# Design review: a two-helix minibinder against a TetR family regulator

The target is a bacterial transcriptional regulator of the TetR family. Its binding site lay mainly along the C-terminal helix and the short tail beyond it, an alanine-rich surface bordered by charged side chains.

Target sequence: MRELAIELTEAKESADEPKRRGNRTTRIPEIVEAAINVLAQYGNAGFALRRVASDVGIHLATLQHYFPTREDLLRAASETVATRYLTLYESVVDDDDLSPEARLDAIADIAFDELVKRGTHIAPFCLEVWSMAEREEFARELVASFNRRFQETFVRLLAKINRSLTPRECALRGRLLYSHLAGLIVLVRPAHGASSDDETLRAATKAVWRALSCASE

Starting binder: GMTNLERAFRKAERLLEEVPKYEREAREMEERGASEEELKRLERDFLKRFERDLDKMTEEARRE

All structures and binding outcomes here were computed, and none was measured in an assay.

The binder had 64 residues, so every residue numbered above 100 below belongs to the target. Binder helix 1 ran from L5, against target L212 and A215, to Y22 and E23, against T200. Helix 2 ran back from E43, beside E199, to R62, which formed a salt bridge with E101. Each variant was compared with its parent, the best design up to that point.

## 1. F9->V/E23->D

The binder was modified through F9->V/E23->D, and its predicted affinity fell. F9 had packed against target A211 and L212, while E23 had hydrogen-bonded to T200, close to the like charge of D197. The variant could not be placed reliably on the target. Both side chains became shorter, so either may have lost its reach. The starting design remained the parent.

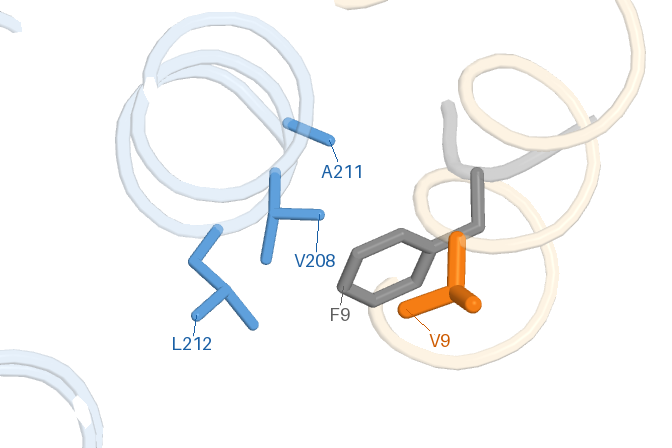
F9->V beside target V208, A211 and L212, with the old side chain in gray, the new one in orange and target residues in blue. Here and below, any dashes link polar atoms that lie close in one sampled model; the discussion ignores those that don't recur across predictions.

## 2. F50->R

With F50->R in place, the binder was predicted to underperform the parent. The helix 2 phenylalanine had covered target A203 and A207, and its replacement left the binding mode uncertain. Alanine methyl groups offer nothing to compensate a charge, which probably made arginine a poor fit. It was not kept.

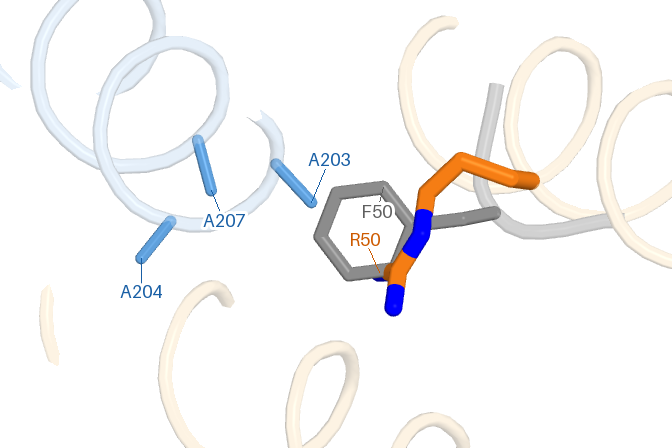
F50->R with target A203, A204 and A207.

## 3. L54->Y

L54->Y weakened the modelled interaction and was dropped. L54, on helix 2, had nestled against target K206, A207 and R210, whose long basic side chains have greasy stems. No dependable complex emerged with tyrosine, whose rigid ring may have been too large for that space.

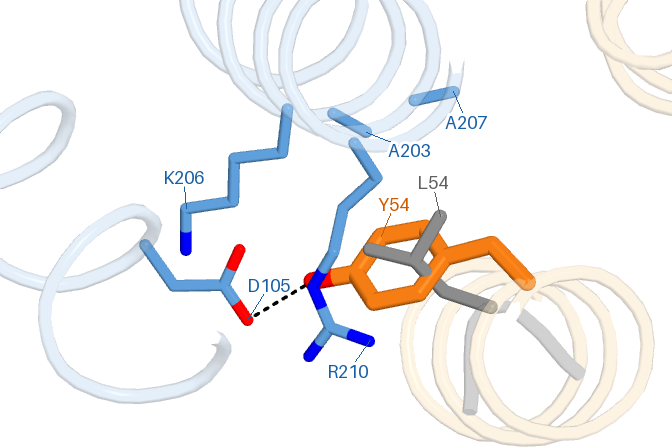
L54->Y among target D105, K206, A207 and R210.

## 4. L54->F/M57->R

The predicted effect of L54->F/M57->R on affinity was detrimental, and the parent stood. Again the pose was unresolved. A second failure with a ring at position 54 suggested that bulk, more than tyrosine's hydroxyl, was the difficulty. However, M57 had packed against target R210, and a positive charge there could also have hurt.

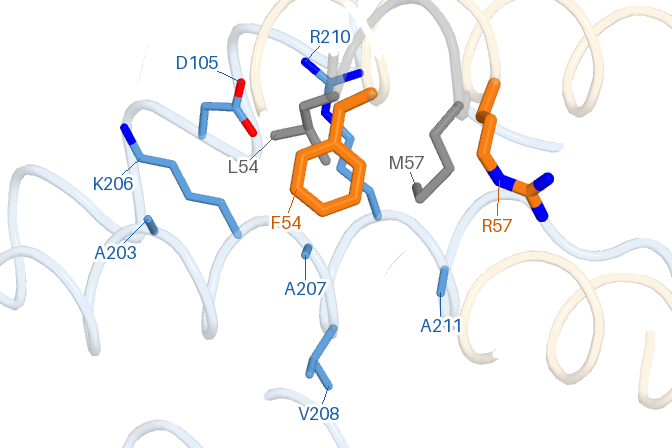
L54->F/M57->R, laid onto the parent's pose, near target K206, A207, R210 and A211.

## 5. E51->D

The E51->D variant was scored against the parent, and its predicted binding was about equivalent. Neither acid made a persistent target contact from this helix 2 position, so shortening the side chain apparently mattered little. E51 stayed.

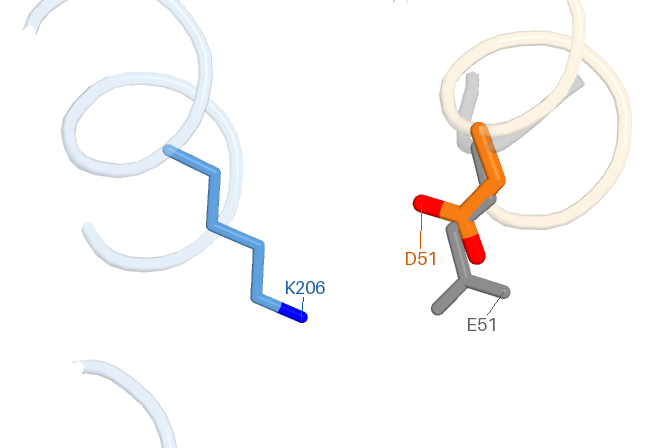
E51->D with target K206.

## 6. E43->K/L47->F

Through E43->K/L47->F, the binder's predicted affinity rose. On helix 2, L47 had only grazed target E199 and A203, whereas F47 packed against both. K43 lay against E199 as E43 had, replacing a like charge with an opposite one, though no salt bridge appeared. Fuller packing, friendlier electrostatics or both may have helped, despite the loss of a backbone hydrogen bond between binder G1 and target E217. This variant became the parent.

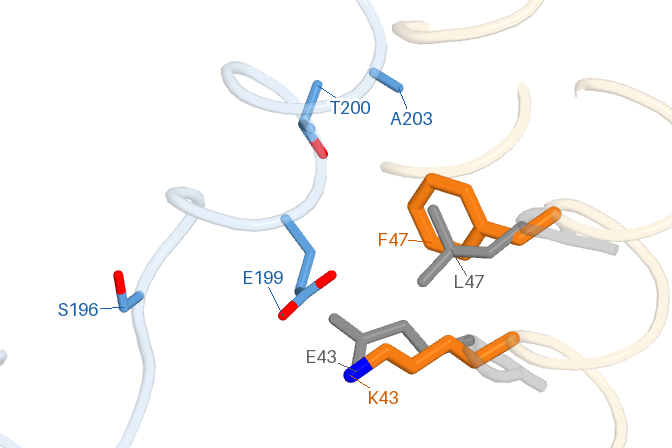
E43->K/L47->F beside target E199, T200 and A203.

## 7. A12->P/E23->R

Carrying A12->P/E23->R, the binder was expected to fall far short of the parent, and the pair was discarded. A12 had lightly brushed target A207 and A211, and E23 had hydrogen-bonded to T200. The variant had no trustworthy pose. Proline lacks the backbone NH a helix needs and may have distorted helix 1, masking any benefit from arginine near the acidic D197.

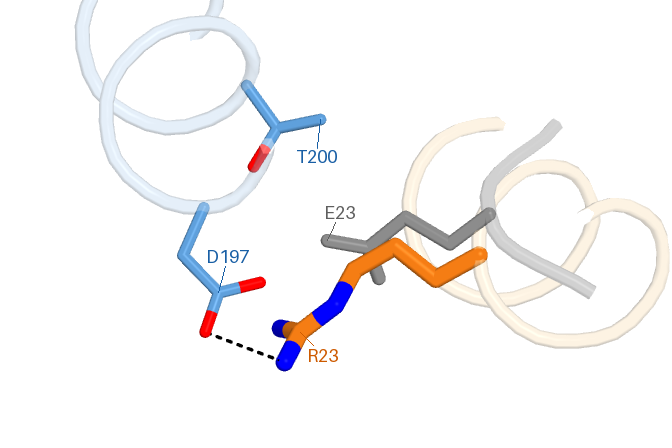
E23->R near target D197 and T200.

## 8. A61->I

A61->I greatly strengthened the predicted interaction. Near the end of helix 2, alanine had scarcely reached target C214, while isoleucine packed against A211, C214 and A215. Binder M57 lost a contact with A211, but filling a nonpolar gap apparently outweighed that. As a lone substitution it could take the credit, and the variant became the parent.

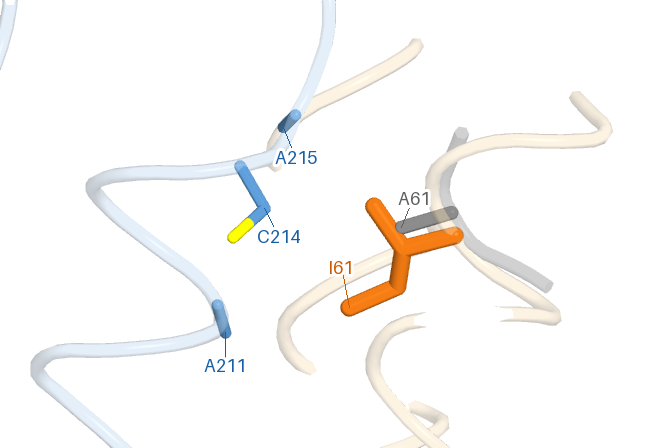
A61->I against target A211, C214 and A215.

## 9. N4->M/R62->N

Essentially no effect on affinity was expected from N4->M/R62->N. At the start of helix 1, M4 traded a hydrogen bond to target S216 for packing. N62 gave up arginine's salt bridge with E101 and its hydrogen bond to the I161 backbone, retaining only glancing contacts. Binder A12 also lost contact with A207. These losses did not explain the level outcome, unless methionine offset them. The parent was unchanged.

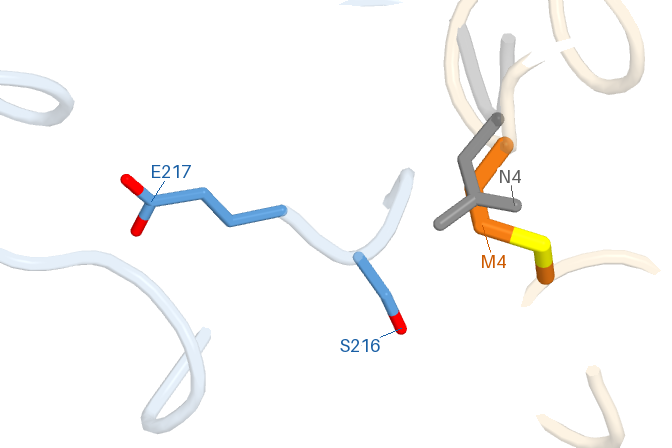
N4->M beside target S216 and E217.

## 10. V19->I/R62->K

The V19->I/R62->K variant was predicted to bind better than the parent, and replaced it. On helix 1, I19 kept valine's contact with target T200 and extended to A204. K62 preserved the E101 salt bridge and the I161 backbone hydrogen bond while adding packing against C214. Binder A12 and L16 both lost contact with A207. Each substitution added a contact, so neither could be singled out.

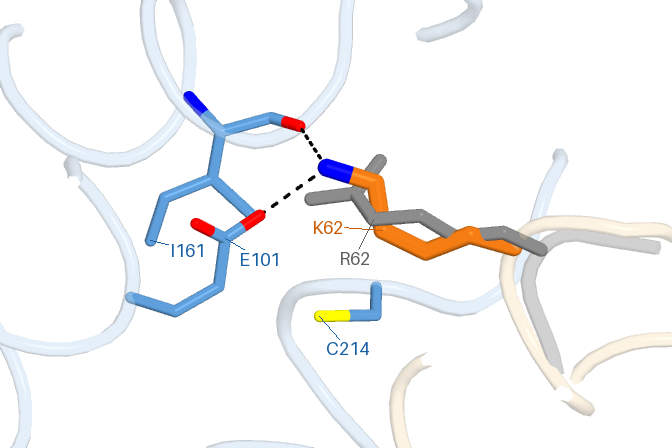
R62->K with target E101, I161 and C214.

## 11. F47->I/I61->R

Once F47->I/I61->R was introduced, predicted affinity fell sharply. F47 had covered target E199, T200 and A203, but I47 hardly reached that patch. R61 packed on C214 and hydrogen-bonded to its backbone, yet gave up A211 and A215, and neighbouring K62 lost I161 and C214. New contacts from binder N4 and F50 did not compensate. Weaker nonpolar packing at both ends of helix 2 was the likely cost, and the parent was retained.

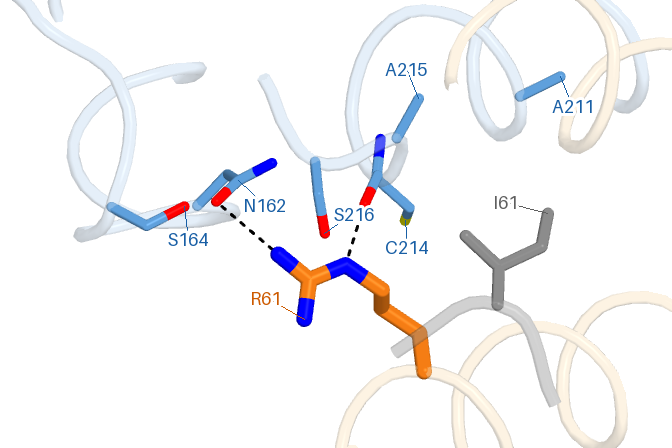
I61->R near target A211, C214, A215 and S216.

## 12. M57->F/K62->I

With M57->F/K62->I, the binder appeared in the prediction to underperform the parent, which stayed. F57 packed against target A211 where methionine had met A207. I62 lost the E101 salt bridge and the I161 hydrogen bond, and made only marginal contact with C214. Those losses were plausible causes, but variant 9 had shed the same polar bonds without a net penalty, so F57 may have contributed.

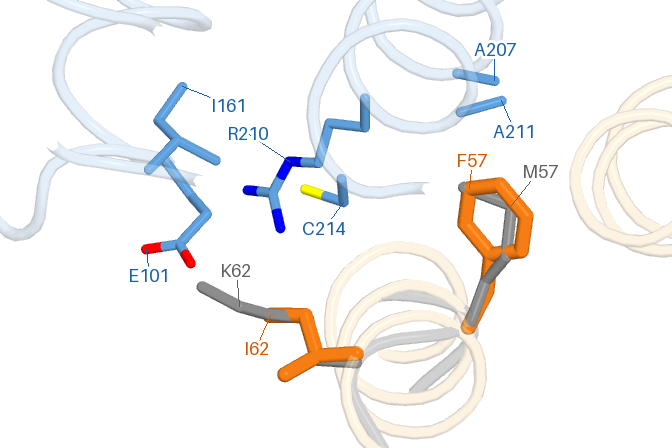
M57->F/K62->I with target E101, I161, A207, A211 and C214.

## 13. T58->I

T58->I severely weakened the computed interaction and was rejected. The helix 2 threonine had hydrogen-bonded to target R210. Isoleucine packed against R210 and C214 but had no hydroxyl to offer. Meanwhile, binder I61 lost A211 and A215, and K62 lost its bond to I161. The larger side chain seemed both to remove a polar anchor and to unseat its neighbours.

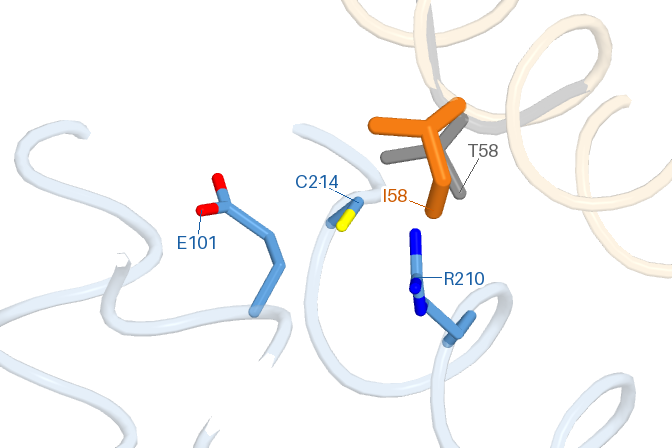
T58->I among target E101, R210 and C214.

## 14. A8->Y/F50->Y

The expected effect of A8->Y/F50->Y on affinity was strongly detrimental, and neither was kept. On helix 1, A8 had sat against target A211 and A215, whereas Y8 left A211 and hydrogen-bonded to S216. Y50 still packed on A203 and added a hydrogen bond to its backbone. Binder N4 gained E217, but I61 lost A215, and K62 lost I161 and C214. A ring at position 8 may have wedged this end apart, although its effect was not isolated.

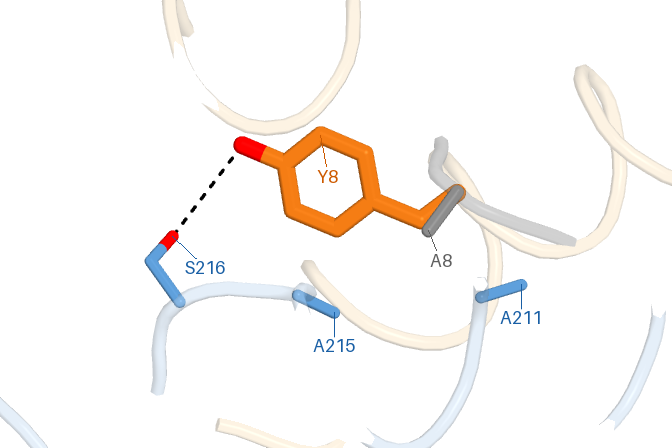
A8->Y beside target A211, A215 and S216.

## 15. L16->I

The L16->I variant was judged roughly equivalent to the parent in predicted binding. On helix 1, isoleucine kept leucine's contact with target A204 and added A207. Binder A12 regained A207, while T58 lost packing against R210. The position seemed to accept either isomer, and L16 was retained.

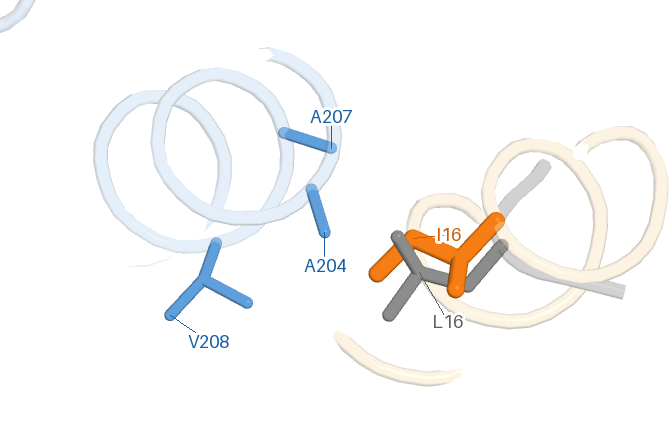
L16->I over target A204, A207 and V208.

## 16. A12->D/L16->A

When the binder was modified through A12->D/L16->A, its predicted affinity dropped steeply, and no convincing pose remained. Aspartate put a charge where A12 had faced target A207 and A211, and alanine removed the side chain that had covered A204. Either could have disrupted the nonpolar face of helix 1. The parent stood.

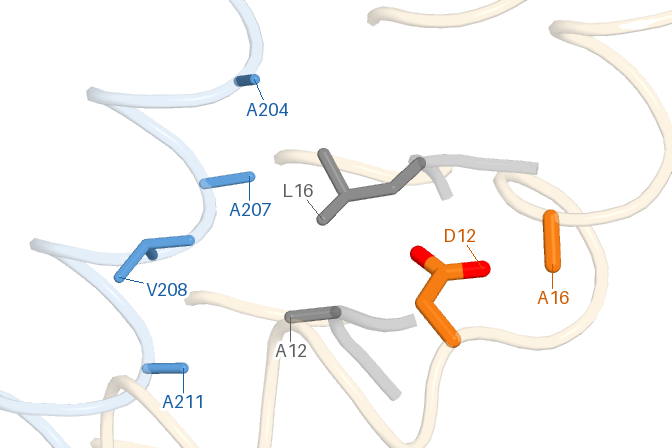
A12->D/L16->A, laid onto the parent's pose, with target A204, A207, V208 and A211.

## The final design

Variant 10 was the best overall, carrying V19->I/E43->K/L47->F/A61->I/R62->K. It was predicted to bind far better than the starting design, with a confidently modelled interface.

Final binder: GMTNLERAFRKAERLLEEIPKYEREAREMEERGASEEELKRLKRDFFKRFERDLDKMTEEIKRE

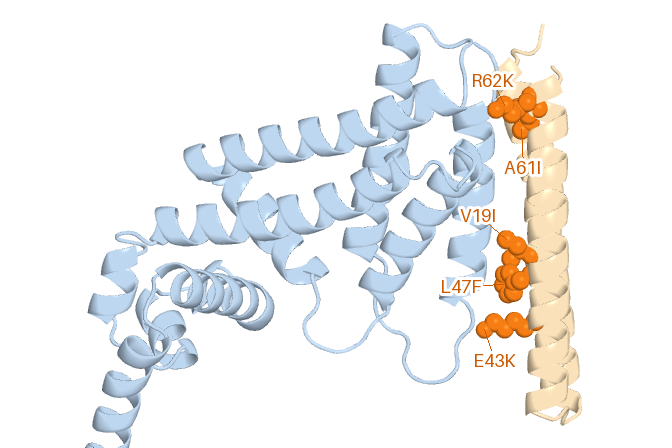
The final complex, with the target in pale blue, the binder in pale orange and side chains that differ from the start as orange spheres.

## What this target wants

The predictions favored nonpolar side chains sized to cover the target's alanine-rich helix. The clearest case was binder I61, against A211, C214 and A215. Helix 2 also relied on F50 over A203 and L54 between K206 and R210, and benefited from F47 and K43 introduced together near E199. On helix 1, the favored design had L5 and F9 against L212, small residues at 8 and 12, leucine or isoleucine at 16, and I19 across T200 and A204.

Among polar contacts, the T58 hydrogen bond to target R210 had the strongest support, with the untested D55 salt bridge alongside. Lysine at 62 suited E101 and I161, though that salt bridge was not shown to be essential.

The predictions disfavored arginine at 50, aromatic rings at 54 and isoleucine at 58. On the weaker evidence of paired substitutions, they also argued against bulk at 8, proline or aspartate at 12, arginine at 61, and smaller side chains at 9, 16 and 47. New hydrogen bonds did not rescue variants that lost the close packing around A211 and A215.